# Designing a minibinder against a DUF1883 protein

The starting design is a 90-residue minibinder that lays its third strand along a strand of its target, a DUF1883 domain-containing protein from Enterobacter bugandensis. All structures and outcomes here are computed, so treat them as plausible predictions that no experiment has checked.

Target sequence: MDNVVAEKLFLKENDGVRVNSNDRCAIFLLNDFELNSFISALKRGMLTPVYQSTPVEVFSPSSEIWNVVICFQGAARKIRFNMERIESLD

Starting design: MVRLPIREPTSLEEARELVREAARLAGGADEFFATVRRVDADGGVVSILRFPLDVDDPADEEAFARAILDFFRRSPLSDGERAVLELRAV

In silico complex, binder last:
């Protein structure tokens, strides 16, 4: 699971994150309970993310602390990325 | 693991110096996941740059230095924000 990155951050409703990378990725916003279920499903082969070319963006449905989970297609040792919080238009 | 508070570099040479200093402090290992985190005054993550770094490879060190410089040029540190460079052994 070294091609899956999780970072915890606060996002206001309608704010989001943007990821740029040399690899394709999928981004998920998960609370702590969802994260555990998600990681289990990945390990069991029950979930295959739909990878997209970057930039990839997701937006928060509510103001809370999220686990931002980024799933990459390639090997972790070859992946470069940045992630930034983006604010919605006022 | 090395965690180094940093100022945003304003030149490529400053960025190179940051990378060399972090690598020197890391000692022992030669492959790292290098992470620059930008954090607001409340301790919340604003943005992340992650780069797999082989400290014995000058091309990796140069590419990481350029990535750090670009990371801060796109979004300079605001008042109250701080930045931390982390090297975590692979």
């Amino acid at each position: 699971m070294d091609n899956v990155v999780a970072e915890k951050l606060f996002l206001k409703e309608n704010d989001g994150v943007r990821v740029n990378s040399n690899d394709r990725c999928a981004i998920f916003l998960l609370n702590d309970f969802e994260l555990n279920s998600f990681i289990s499903a990945l390990k069991r082969g029950m979930l295959t993310p739909v990878y997209q070319s970057t930039p990839v963006e997701v937006f928060s449905p509510s103001s809370e602390i999220w686990n931002v989970v980024i799933c990459f297609q390639g090997a972790a040792r070859k992946i470069r990325f940045n992630m930034e919080r983006i604010e919605s238009l006022d | 693991m090395v965690r180094l508070p940093i100022r945003e570099p304003t030149s490529l040479e400053e960025a190179r110096e940051l990378v060399r200093e972090a690598a020197r402090l890391a000692g022992g290992a030669d492959e790292f996941f290098a992470t620059v985190r930008r954090v607001d005054a409340d301790g919340g993550v604003v943005s992340i740059l992650r780069f797999p770094l082989d400290v014995d490879d000058p091309a990796d060190e140069e590419a990481f230095a350029r990535a750090i410089l670009d990371f801060f040029r796109r979004s300079p540190l605001s008042d109250g924000e701080r930045a931390v460079l982390e090297l975590r052994a692979v």

The backbones of binder V46, I48 and R50 hydrogen-bond to target R85, M83 and F81, respectively. Around this pairing, binder E31, R37 and D40 form salt bridges with target R77, E7 and R85, while binder P52 rests against target R77, I79 and R80. Each variant is compared with the template, the best design so far, and all edits are in the binder.

1. G44N/V45I is expected to enhance affinity. In the loop before strand 3, the glycine had no stable contact, whereas N44 brushes target F10 and R85. I45 keeps the valine's light contacts with target K8, L9, M83 and R85 and also reaches E7. The larger side chains may fill this edge better, though neither can be credited alone. This variant becomes the template.

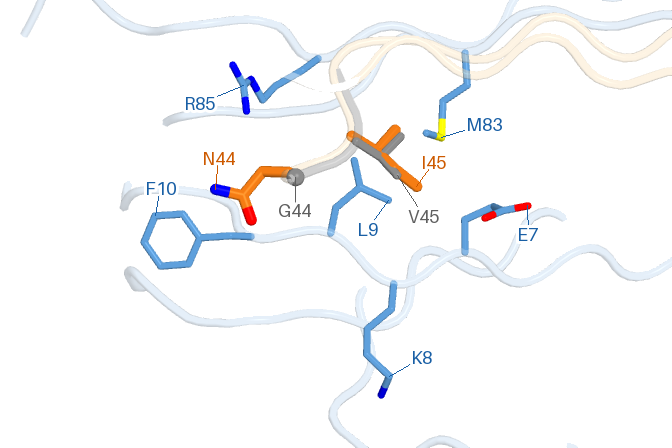
G44N/V45I near target E7, L9, F10 and R85, with old side chains in gray, new ones in orange and target residues in blue. These views use one predicted model apiece and draw its polar contacts as dashes; the text counts only contacts that most of the models share.

2. L18I/R50G leaves predicted affinity about the same. Position 18, in helix 1, makes no lasting target contact with either residue. In strand 3, G50 keeps the backbone bond to target F81 but loses the arginine's packing against it. Binder F33 switches from target A76 to F81, perhaps making up the difference. The template stays.

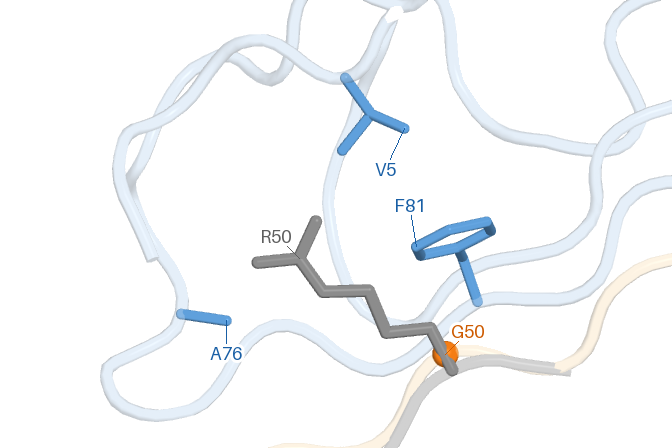
R50G with target V5, A76 and F81.

3. V46L/I48V ranks worse. Both strand 3 residues keep their backbone bonds, and V48 still meets target E7 and M83. L46 now leans on target R85, whose salt bridge with binder D40 disappears. That loss could be the cost, as could the smaller side chain at 48.

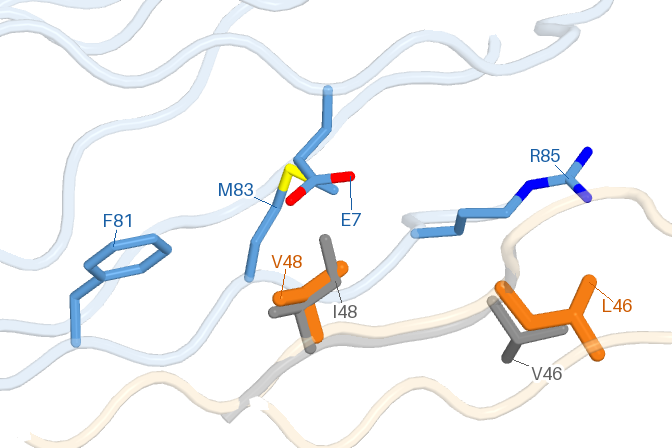
V46L/I48V with target E7, F81, M83 and R85.

4. I45A/P52I comes out far behind in the prediction. Alanine only skims target K8 and L9, losing touch with E7, M83 and R85. At the other end of strand 3, isoleucine grazes target K78 and I79, where proline sat firmly against R77, I79 and R80. The D40 salt bridge also goes. Loosening both ends at once may explain the large drop.

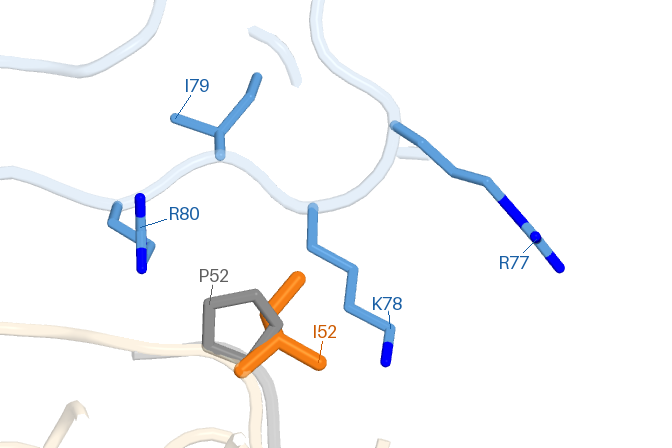
P52I with target R77, K78, I79 and R80.

5. N44D/L49F is expected to reduce affinity. Loop residue 44 still lightly touches target F10 and R85, and strand residue 49 does the same with target F81 and N82. The new charge or the bulkier ring could be responsible, but the contacts do not explain the result.

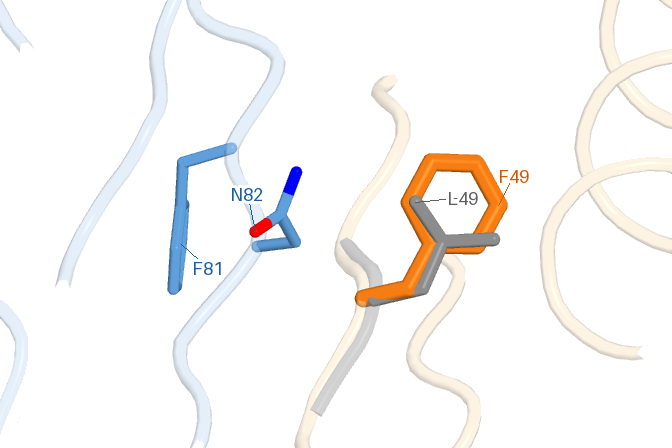
L49F with target F81 and N82.

6. V90F ranks about level with the template. The binder's last residue lies against target R77 as either valine or phenylalanine, so the larger ring seems to add little. The edit is not kept.

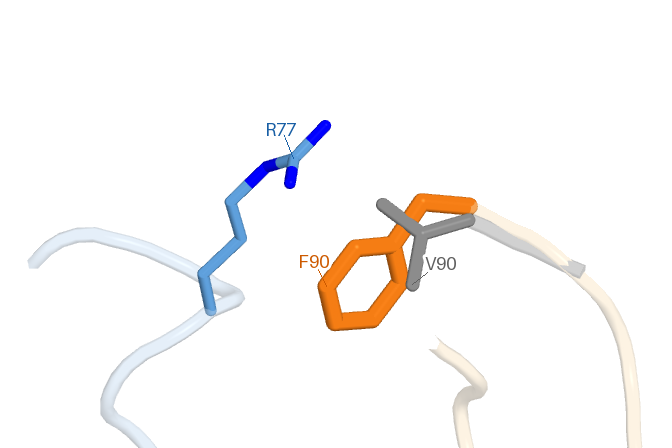
V90F with target R77.

7. With R50G/V90Q, predicted affinity is higher. Q90 leaves target R77 for a faint contact with target M1. G50 again keeps its backbone bond while binder F33 moves onto target F81. Farther away, binder N44 settles against target F10 and hydrogen-bonds to its backbone. R50G was neutral alongside L18I, so the gain may come from Q90 or from the combination. Both edits join the template.

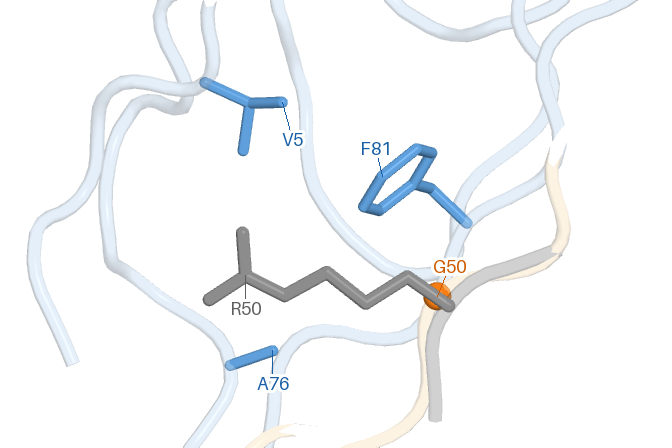
R50G with target V5, A76 and F81.

8. N44S/F51Y ranks worse. Serine, shorter than asparagine, loses the hydrogen bond and close fit with target F10. Neighboring I45 also loses its packing with target L9 and its backbone bond to target R85. Since Y51 lies against target R80 just as phenylalanine did, the loosened loop is the likelier cause.

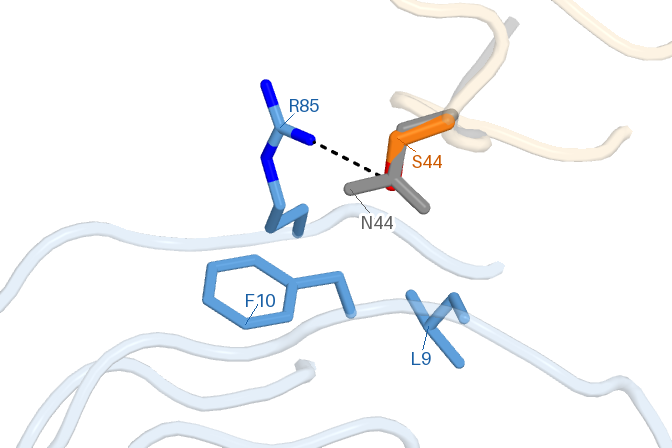
N44S with target L9, F10 and R85.

9. For P52K/D60S, predicted affinity is lower. Unlike proline, lysine has a backbone NH, and K52 forms a backbone bond with target I79. However, it gives up proline's packing across target K78, I79 and R80 and brings positive charge to a basic patch. In helix 2, S60 loses the salt bridge to target K78, though binder D54 forms one instead. Either edit could be the cause.

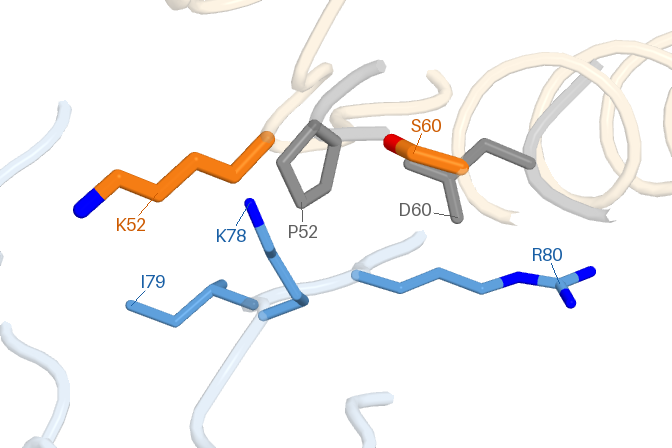
P52K/D60S with target K78, I79 and R80.

10. F33Y/G50F makes no clear difference to predicted affinity. In strand 2, Y33 hydrogen-bonds to the backbone of target M1 but leaves target F81, while F50 covers both M1 and F81. Binder N44 loses its hold on target F10. The gains and losses may cancel, and the template is unchanged.

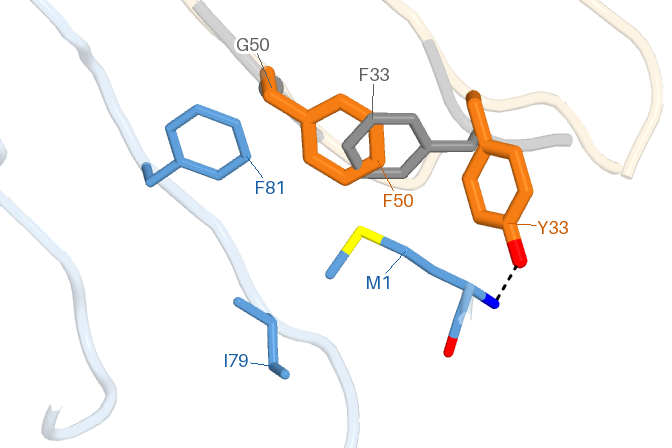
F33Y/G50F with target M1, I79 and F81.

11. F33I/S47T is expected to reduce affinity sharply. The phenylalanine lay against target M1 and F81, but isoleucine makes no lasting contact. T47 meets target E84 just as serine did. The lost ring is the stronger suspect: with glycine at 50, neither position now offers a side chain to target F81.

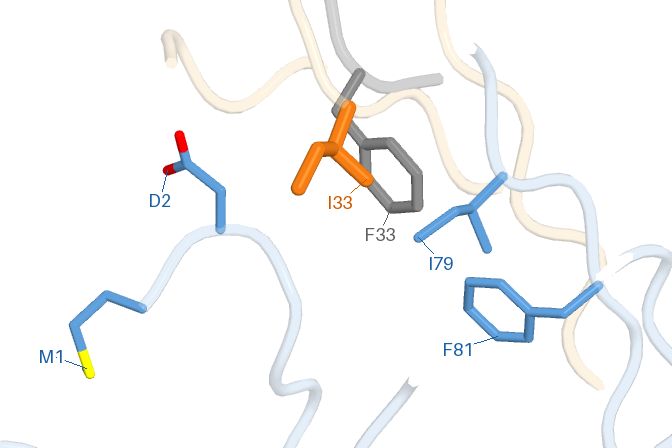
F33I with target M1, D2, I79 and F81.

12. D60T/R74Y comes out behind in the prediction. Both edits are in helix 2. Threonine loses the salt bridge to target K78, and tyrosine loses the arginine's slight contact with target N82. Binder N44 also lets go of target F10. Both variants that remove D60 have ranked worse, suggesting that its charge helps, although each carried another edit.

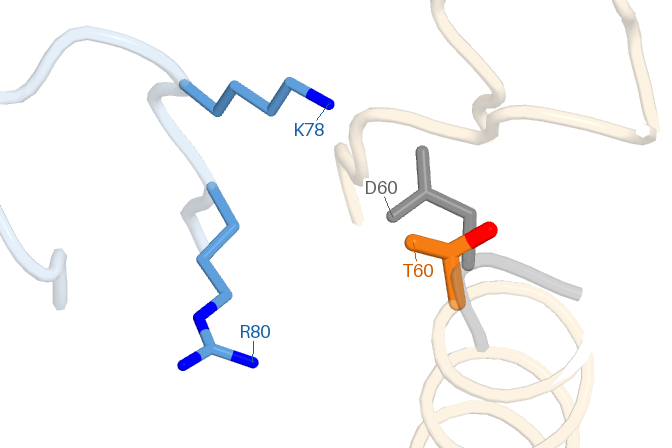
D60T with target K78 and R80.

13. R37L lowers predicted affinity. This strand 2 arginine formed a salt bridge with target E7, which leucine does not reach. The binder's loop suffers too, as N44 releases target F10 and I45 loses its backbone bond to target R85. With no other edit present, the result suggests that R37 both matches a target charge and steadies this end of the interface.

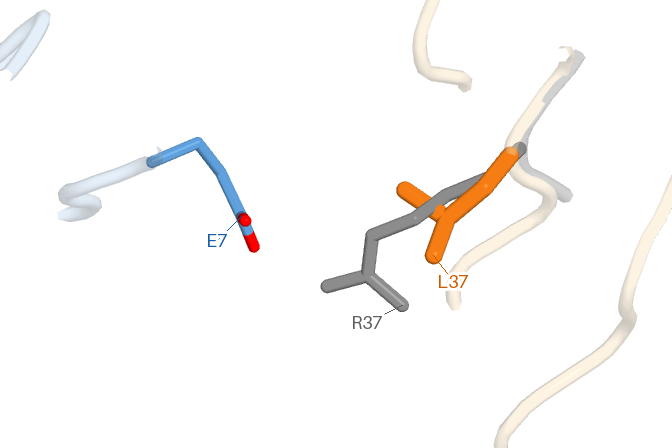
R37L with target E7.

14. I45H/R74K ranks far worse. Histidine stays against target L9 and hydrogen-bonds to the backbone of target K8, but drops isoleucine's contact with E7 and backbone bond to R85. Binder N44 loses its bond to target F10. K74 gains a salt bridge with target E84 while approaching the like-charged target R18. Repulsion may contribute, but both variants that replace I45 have fallen far, hinting that its branched, nonpolar shape matters.

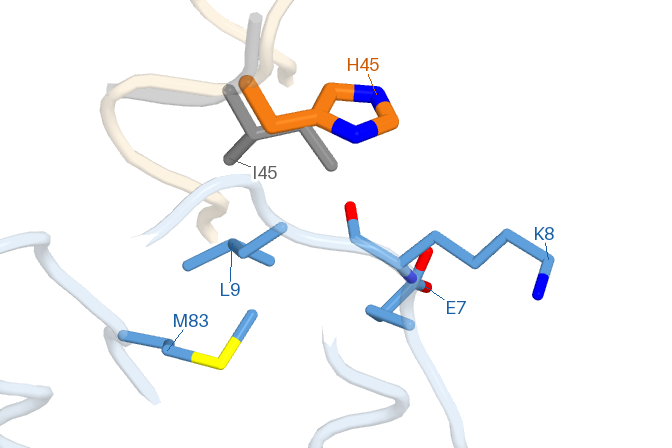
I45H with target E7, K8, L9 and M83.

15. P52Q comes out ahead in the prediction. Glutamine gives up proline's contact with target R80 but stays against K78 and I79, and hydrogen-bonds to the I79 backbone through both its own backbone and its side chain. Elsewhere, binder F33 reaches target V5, D54 pairs with target K78, and Q90 bonds to the backbone of target D2. Extending the strand pairing while keeping close packing probably explains the gain. This is the new template.

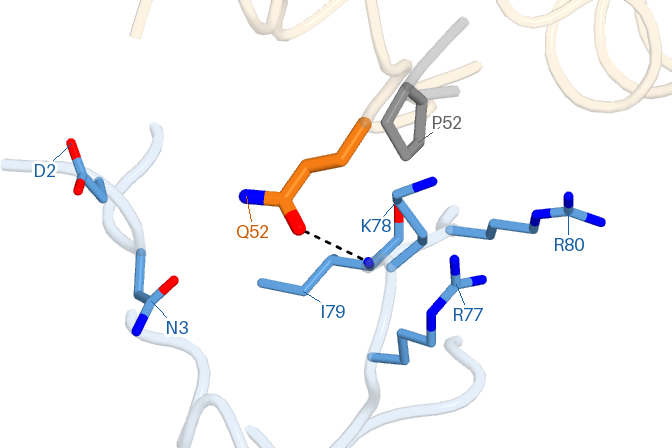
P52Q with target D2, N3, R77, K78, I79 and R80.

16. N44E is expected to reduce affinity. Glutamate still hydrogen-bonds to the backbone of target F10 but no longer nestles against that residue. Binder I45 slips off target L9 and Q90 loses target D2, although D60 gains a salt bridge with target R80. The bond to F10 is apparently not enough, and asparagine's size and neutrality may suit this loop better.

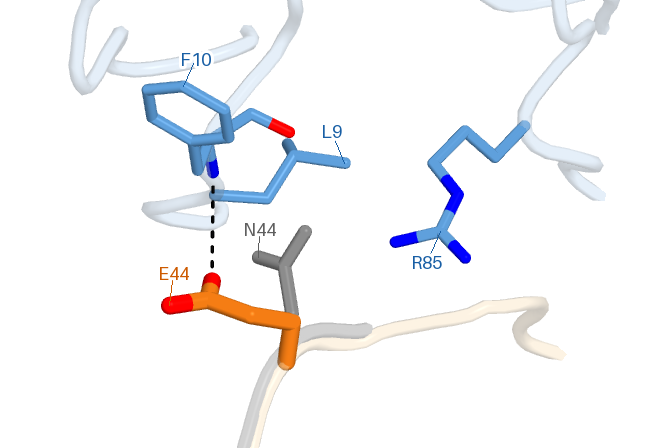
N44E with target L9, F10 and R85.

17. F51I/Q52L ranks worse. I51 still meets target R80. L52 keeps the backbone pairing with target I79 but loses glutamine's side-chain hydrogen bond and its snug fit against K78 and I79. Binder D54 and Q90 also lose their links to target K78 and D2. This fits a role for the glutamine amide, though removing the ring at 51 may contribute.

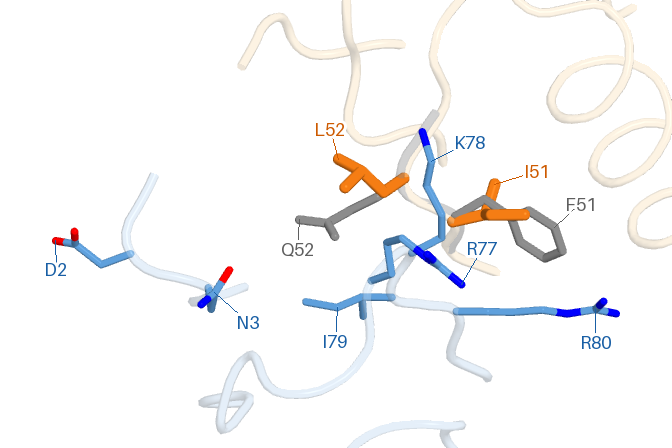
F51I/Q52L with target D2, N3, R77, K78, I79 and R80.

18. With V46L alone, predicted affinity is lower. As in variant 3, leucine keeps the backbone bond and presses against target R85, while that arginine's salt bridge with binder D40 breaks. Binder N44 also loses target F10. The longer side chain seems to disturb more useful contacts than it adds, so valine stays.

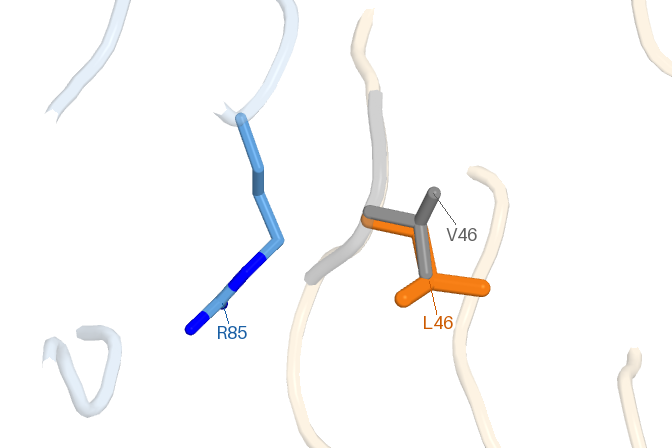
V46L with target R85.

The best design overall is variant 15, carrying G44N/V45I/R50G/P52Q/V90Q. It ranks far better than the starting design, and its interface is predicted with confidence.

Final design: MVRLPIREPTSLEEARELVREAARLAGGADEFFATVRRVDADGNIVSILGFQLDVDDPADEEAFARAILDFFRRSPLSDGERAVLELRAQ

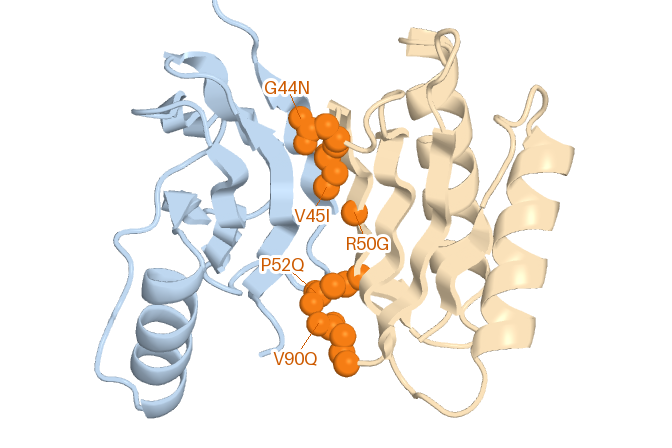
The final complex, with the target in pale blue, the binder in pale orange and the side chains that differ from the start as orange spheres.

The predictions favor a binder strand that pairs with the target from I79 to R85, through the backbones of binder positions 46, 48, 50 and 52. At one end, they favor glutamine at 52, which combines packing with a side-chain bond to the target backbone. At the other, they favor a neutral asparagine at 44 against target F10, isoleucine at 45 against target E7 and L9, and a compact valine at 46. In between, binder I48 meets target M83, and an aromatic ring, supplied by binder F33 when 50 is glycine, covers target F81.

Around that core, the preferred designs match charges: binder R37 with target E7, D40 with target R85, and D54 and D60 with target K78. The changes to avoid in this model are removing R37, lengthening V46 to leucine and putting glutamate at 44. Paired edits also argue, less directly, against serine or aspartate at 44, replacing I45 or D60, nonpolar branched residues or lysine at 52, and leaving target F81 uncovered.